# Shaping an Antibody Against a CopG Family Regulator

The surface this antibody covers is helical, with exposed aromatic and aliphatic side chains bordered by charged ones, mostly acidic. It belongs to a CopG family transcriptional regulator from Cyanophyceae, and the binder is an Fv made of heavy and light variable domains. Every structure and binding effect described here comes from a computational model's assessment of the interface, not from measurement.

Target sequence: MKQSTKNALNRAYVSLQRIVNELYREVDKAVDNGDYADVSLLEARAERLFEEAEAIIVVIAEQENGR

Starting design: VH: EVQLVQSGAEVKKPGSSVKVSCKASGYTFNGYALSWVRQAPGQGLEWMGEIIPVLDLPYYAQKFQGRVTITADESTSTAYMELSSLRSEDTAVYYCARLYSASGSDGDYWGQGTLVTVSS VL: NFMLTQPHSVSESPGKTVTISCTRSSGSIRGKFLQWYQQRPGSAPTTVIYRASNRPSGVPDRFSGSIDSSSNSASLTISGLKTEDEADYYCQSFDFNRRSNVFGGGTKLTVL

A model of the two together, with the target as the first chain:
Amino acid sequence: MKQSTKNALNRAYVSLQRIVNELYREVDKAVDNGDYADVSLLEARAERLFEEAEAIIVVIAEQENGR
Amino acid sequence: EVQLVQSGAEVKKPGSSVKVSCKASGYTFNGYALSWVRQAPGQGLEWMGEIIPVLDLPYYAQKFQGRVTITADESTSTAYMELSSLRSEDTAVYYCARLYSASGSDGDYWGQGTLVTVSS
Amino acid sequence: NFMLTQPHSVSESPGKTVTISCTRSSGSIRGKFLQWYQQRPGSAPTTVIYRASNRPSGVPDRFSGSIDSSSNSASLTISGLKTEDEADYYCQSFDFNRRSNVFGGGTKLTVL
Repeated sequence: MKQSTKNALNRAYVSLQRIVNELYREVDKAVDNGDYADVSLLEARAERLFEEAEAIIVVIAEQENGR
Repeated sequence: EVQLVQSGAEVKKPGSSVKVSCKASGYTFNGYALSWVRQAPGQGLEWMGEIIPVLDLPYYAQKFQGRVTITADESTSTAYMELSSLRSEDTAVYYCARLYSASGSDGDYWGQGTLVTVSS
Repeated sequence: NFMLTQPHSVSESPGKTVTISCTRSSGSIRGKFLQWYQQRPGSAPTTVIYRASNRPSGVPDRFSGSIDSSSNSASLTISGLKTEDEADYYCQSFDFNRRSNVFGGGTKLTVL
């Protein structure tokens, strides 16, 4: 894997974590407002994005260890 | 078999620093976050931070931000935790651990612990 | 930022059942990101429950976990208590807002 590709994936991981953080801040607001349909929607998307961020680690590790 | 083997016990003076090592074997070191968790005598578990070795990316608990540095050397499969400006309340057993993430079902692994004693 | 609150201690007789609670202070308790650890004296912790209700291989089925959304809490239940169950128990979750792991304060289980 090229170093530029690894650097892009690293930036993608960090960016996804920021988006997850923002969504969980919105979850907290929705809970405070009693908007529980919105809580469910936001939580599902945030958890999905967190899982995708973790998958980036796996991809980079597989490429680095497979060489 | 997965092992996390830590460096030996340390006695330190207030104001100094300590660096504890954690050598991993039996799993793909760079593919998993490795956490540091401490436990003061008679107290509970306290997460200090972690590193994602393949990304060289640490995350720190707010309490320790500015005093802790977590690093990894992928070539030796070894993580390090350095805690600076030591105080007597930093006396604790320090564990490295591969904690359960949301994705895995393989379980977690803990090092044997490193006692750090801070005394005058 | 949230805390996980556990009772400081619980005790019960061999053969009986005990339940240890873990209450999240703010935001919703999240089963996918909730573990229970056992720590025997002088030893490192080990996982007895992951993702709120699953047992790792080798953990007896008398250990079980559950979530109660109405009280915003998780529970570890140990039935058929044995003297070997005497240990400290910690719940643990993840704070996505701070990208941090959070441990509960711990519960000392005494088997009398």

Numbering is sequential along each chain rather than following an antibody convention. Binder residues are marked heavy or light; unmarked residues belong to the target.

Initially, heavy CDR2 gathers around Y13, light CDR3 covers V20, Y24 and F50, and light CDR1 pairs with E43 and E47. Each step modifies the best design so far, called the template.

## The aromatic patches and their borders

Step 1 combines heavy Y59→M with light N97→H. The tyrosine rests against Y13, while the asparagine grazes N21, R25 and D28. The variant is predicted to bind much more weakly and is dropped. Light H97 reaches Y24, but heavy M59 finds no steady partner and heavy I52 also leaves Y13. Poorer enclosure of Y13 may be responsible.

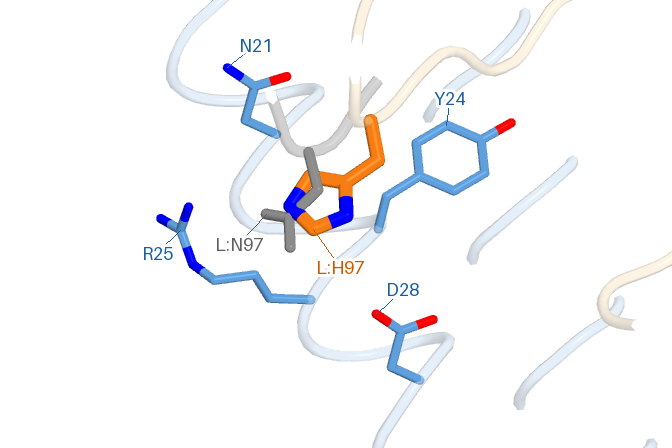
Light N97→H beside N21, Y24, R25 and D28, with the old side chain gray, the new one orange and target residues blue. In every panel, a dashed line is a polar contact in that particular model; the text follows the consensus of the predictions, so the two can differ.

Step 2 makes light N97→D, near N21 and R25, and light R99→Q, replacing an arginine hydrogen-bonded to Y13. Predicted binding is about the same, so the template stands. Light D97 hydrogen-bonds to N21 and forms a salt bridge with R25, while light Q99 only brushes Q17. Losses at Y13 and E43 may cancel the gains.

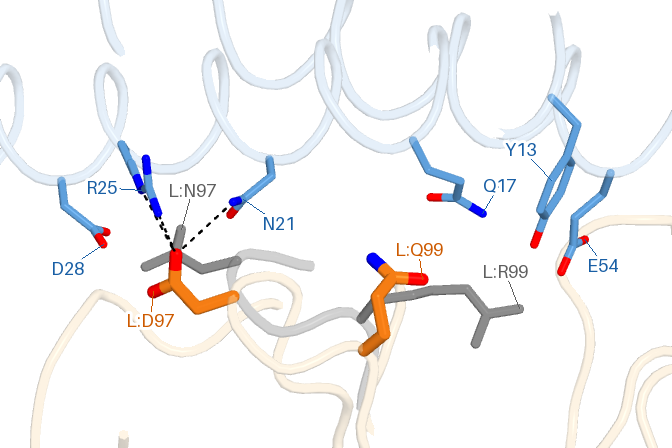
Light N97→D and light R99→Q with Y13, Q17, N21 and R25.

Step 3 pairs heavy G107→A, at a CDR3 position without steady target contact, with light F94→Q, whose original ring lies against F50. The result is expected to be a weaker binder and is set aside. Neither new residue holds the target, and the pose shifts. A polar amide is probably a poor neighbor for F50, although replacing glycine could also reshape the heavy loop.

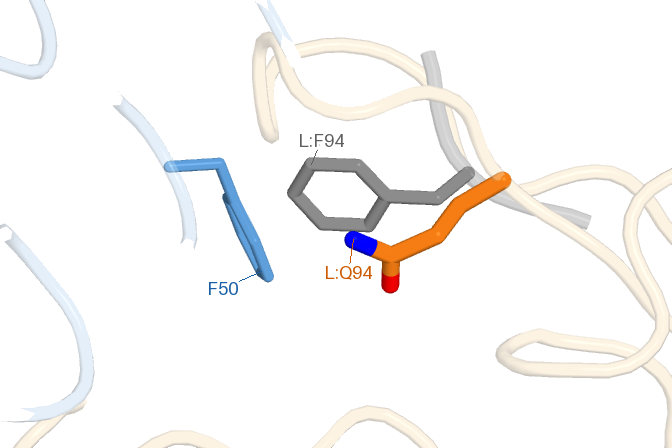
Light F94→Q beside F50.

Step 4 combines light S28→M with light N97→H. The serine skims E43, and the asparagine skims N21, R25 and D28. The pair is predicted to be harmless but brings no gain, leaving the template unchanged. Light M28 remains marginal, while light H97 lies against Y24 and R25 and makes a backbone hydrogen bond with N21. Histidine's tolerance here points to heavy Y59→M as the likelier problem in step 1.

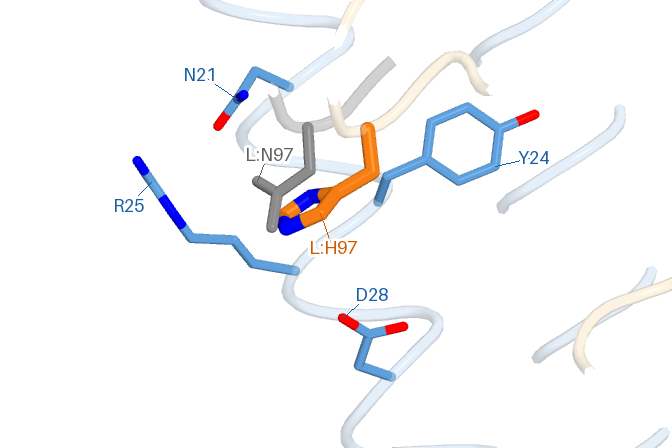
Light N97→H among N21, Y24, R25 and D28.

Step 5 introduces heavy V54→W and heavy Y59→F, where the old residues touch I60 and Y13 respectively. Much weaker binding is predicted, and both are discarded. The tryptophan spreads over N10, I57 and I60, but the phenylalanine scarcely reaches Y13, and heavy N30 loses its hydrogen bond to N65. The added bulk, the missing hydroxyl or both could disturb the heavy chain's seating.

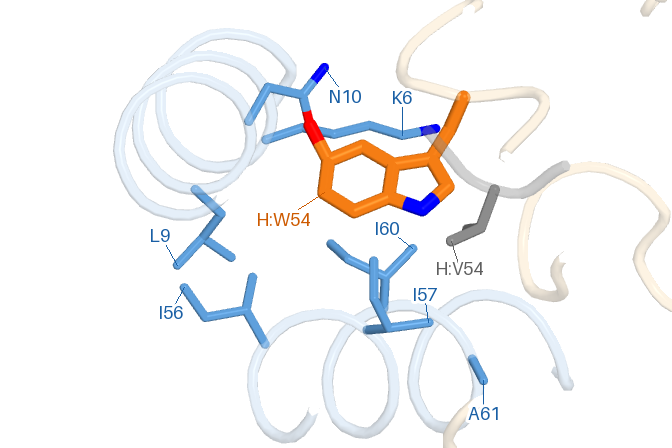
Heavy V54→W with K6, N10, I57, I60 and A61.

Step 6 joins light N97→D, at the loose contact with N21 and R25, to light R99→H, at the hydrogen bond to Y13. The variant is expected to bind about as well as the template, which stays. Light D97 again engages N21 and R25, but light H99 only grazes Y13 and Q17. As in step 2, gains and losses seem to balance.

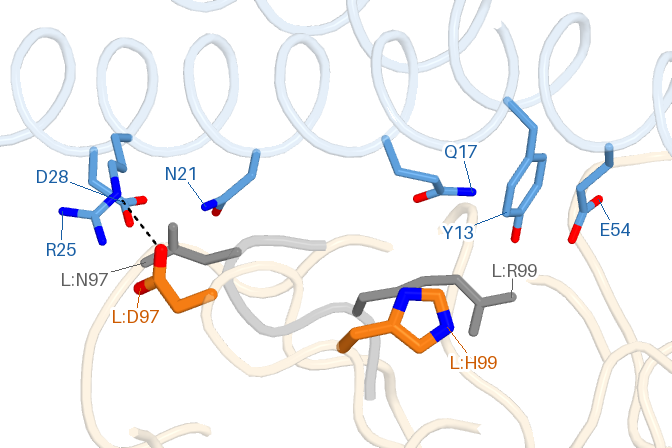
Light N97→D and light R99→H near Y13, Q17, N21 and R25.

## Around Y13, F50 and the acidic rim

Step 7 makes heavy L57→D and light R30→D. The leucine leans on Y13, and the arginine forms salt bridges with E43 and E47. These replacements are predicted to be very harmful and are rejected. The complex cannot be placed reliably, so new contacts are unknown. Plausibly, one aspartate removes hydrophobic cover from Y13 while the other repels the glutamates.

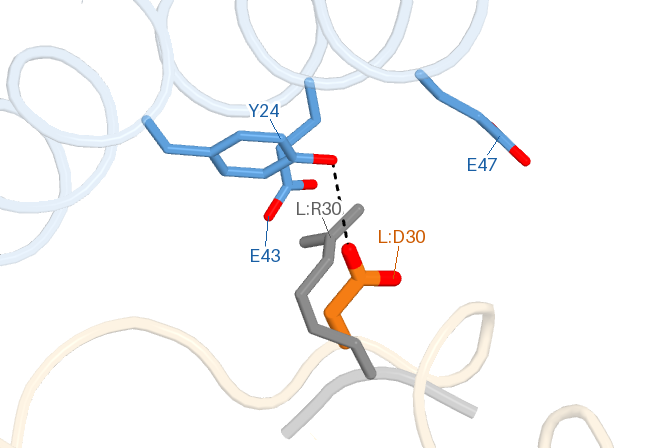
Light R30→D with Y24, E43 and E47.

Step 8 couples heavy A102→L with light N97→D. The alanine only just reaches F50, and the asparagine sits loosely by N21, R25 and D28. This design is predicted to bind more tightly and becomes the template. Heavy L102 lies across E47, F50 and E51, and both it and heavy S103 hydrogen-bond to E54. Light D97 pairs with R25, while light R30 now sits against Y24 and bridges to D28. The leucine probably fills space that alanine leaves open, though neither replacement is tested alone.

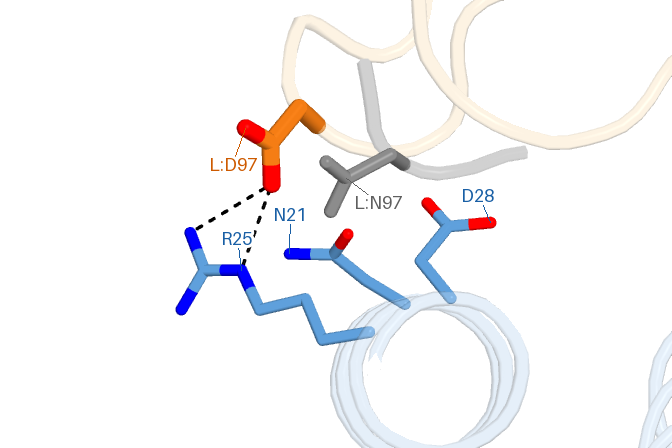
Light N97→D beside N21, R25 and D28.

Step 9 tries light K32→H and light F96→S. The lysine lies along E47, and the phenylalanine contacts V20, N21, Y24 and F50. A far weaker binder is expected, so the template is retained. Light H32 touches Y24, light S96 merely brushes N21, and heavy I52 and heavy L57 lose Y13. Serine likely leaves a gap where the ring spanned the hydrophobic patch.

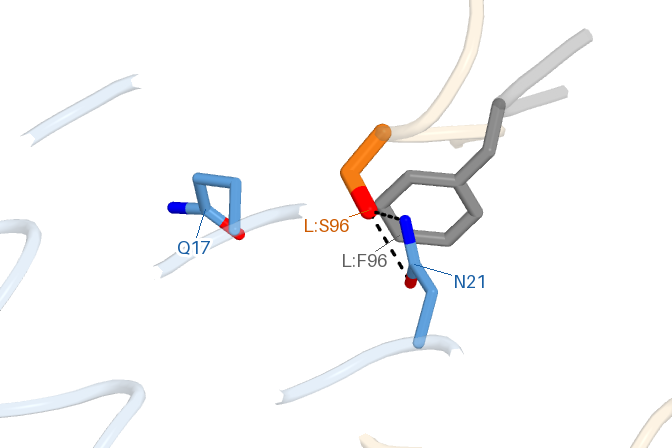
Light F96→S near Q17 and N21, with the old binder laid onto the new pose.

Step 10 makes light R30→D and light D97→W, replacing the salt-bridge partners of D28 and R25 respectively. The variant is predicted to bind more weakly and is not kept. Light W97 rests on Y24 and D28, but both bridges disappear and light D30 lies near the like-charged E47. The extra packing apparently cannot offset the poorer charge matching.

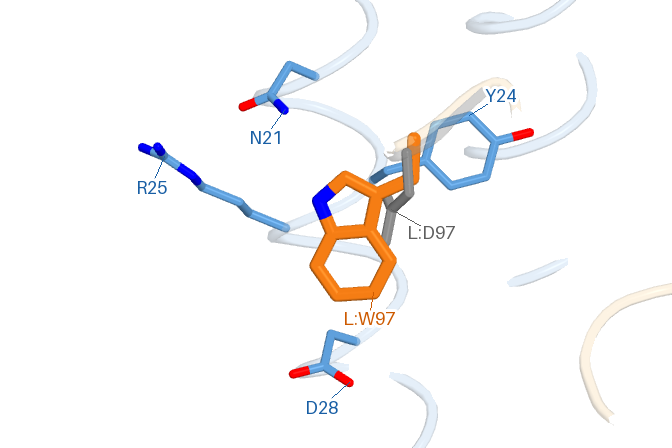
Light D97→W with N21, Y24, R25 and D28, the old binder superimposed on the new pose.

Step 11 combines heavy L102→P with light R30→N. The leucine covers E47, F50 and E51, while the arginine holds Y24 and D28. The pair is predicted to be harmful, and the template stays. Light N30 hydrogen-bonds to E47, but heavy P102 makes no lasting contact, and the loop's backbone bonds to E54 vanish. Proline, rigid and lacking an amide hydrogen, may distort this loop.

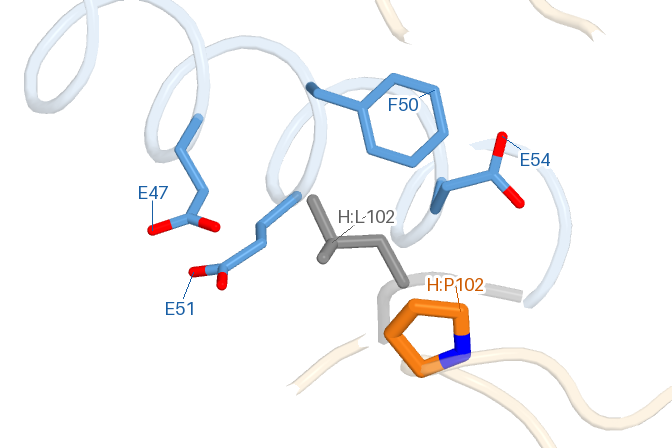
Heavy L102→P with E47, F50, E51 and E54.

Step 12 introduces heavy L102→Y and light F33→W. Both old residues touch F50, and the phenylalanine also touches Y24. Weaker binding is expected, so neither is adopted. Heavy Y102 keeps only E51, light W33 keeps only F50, and heavy S103 loses its hydrogen bonds to E54. The larger rings may fit this shared site less well.

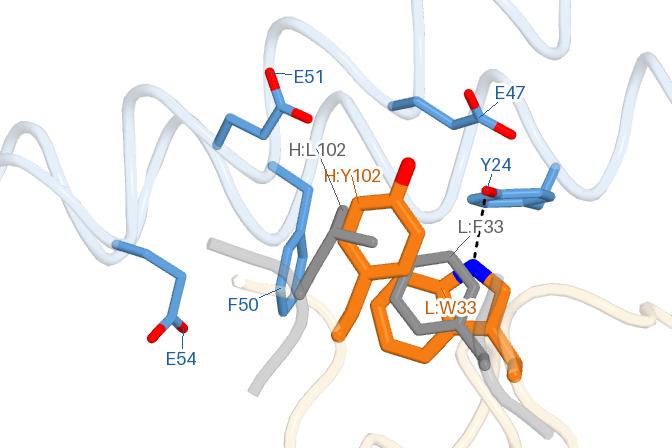
Heavy L102→Y and light F33→W around Y24, E47, F50, E51 and E54.

## The outer edges and the E54 region

Step 13 makes heavy V54→A and light S28→N. The valine touches I60 and A61 and has a backbone hydrogen bond with K6; the serine has one with D28. The design is expected to be a stronger binder and becomes the template. Both bonds persist, heavy A54 still touches I60, and light N28 reaches V31. The benefit could come from that added contact, an easier fit for alanine, or both.

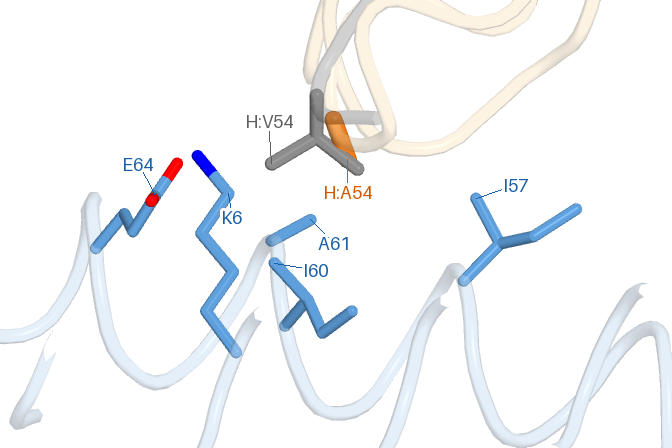
Heavy V54→A with K6, I57, I60, A61 and E64.

Step 14 pairs heavy L57→I, at a contact with Y13, with heavy S101→R, where serine grazes E54. The variant is predicted to bind more weakly and is dropped. Heavy R101 forms a salt bridge with E54, but the neighboring backbone bonds to that glutamate disappear. Neither heavy I57 nor heavy Y59 rests on Y13, suggesting that isoleucine's branching suits this site less well.

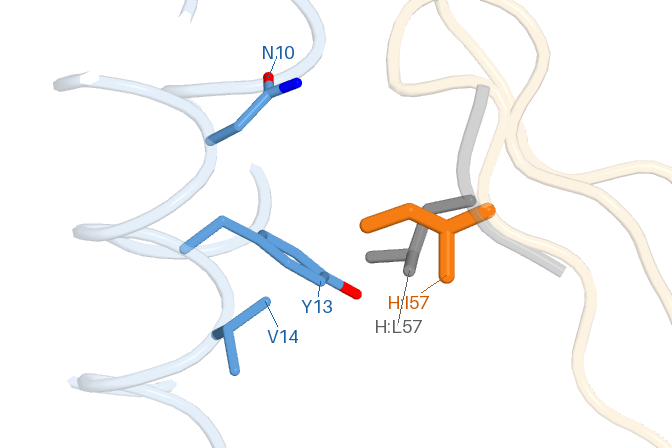
Heavy L57→I near N10, Y13 and V14.

Step 15 combines heavy G31→R with heavy S101→R. The glycine skims I57, V58 and A61, and the serine skims E54. Predicted binding is essentially unchanged, and the template stands. Heavy R31 settles on V58 and A61, while heavy R101 bridges to E54 as the loop's hydrogen bonds there are lost. The bridge seems to substitute for existing interactions rather than add to them.

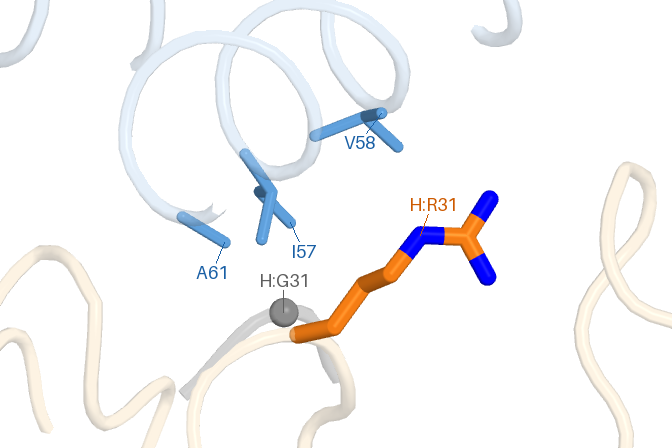
Heavy G31→R beside I57, V58 and A61.

## The whole interface

The best design is the template from step 13, carrying heavy V54→A, heavy A102→L, light S28→N and light N97→D. It is predicted to bind far more tightly than the start, with a confidently modelled interface.

Final design: VH: EVQLVQSGAEVKKPGSSVKVSCKASGYTFNGYALSWVRQAPGQGLEWMGEIIPALDLPYYAQKFQGRVTITADESTSTAYMELSSLRSEDTAVYYCARLYSLSGSDGDYWGQGTLVTVSS VL: NFMLTQPHSVSESPGKTVTISCTRSSGNIRGKFLQWYQQRPGSAPTTVIYRASNRPSGVPDRFSGSIDSSSNSASLTISGLKTEDEADYYCQSFDFDRRSNVFGGGTKLTVL

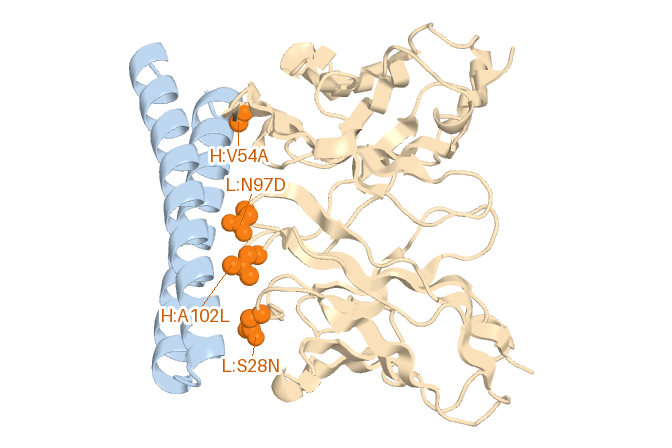
The final complex, with the target pale blue, the binder pale orange and side chains that differ from the start as orange spheres.

The predictions favor well-fitted hydrophobic cover for the target's aromatic residues. Heavy I52, heavy L55, heavy L57 and heavy Y59 surround Y13, while light F33 and light F96 span Y24 and F50. At heavy 102 they favor leucine, in a loop that hydrogen-bonds to E54.

Around these patches they favor complementary charges: light D97 for R25, light R30 for D28 and light K32 for E47. Light R99 supplies hydrogen bonds to Y13 and Q17. The edges suit a small residue at heavy 54 and asparagine at light 28.

Because the replacements come in pairs, individual preferences remain inferences. The predictions nevertheless argue against acidic residues at light 30 or heavy 57, polar replacements for the light CDR3 phenylalanines, exchanging heavy Y59, and proline or larger rings beside F50.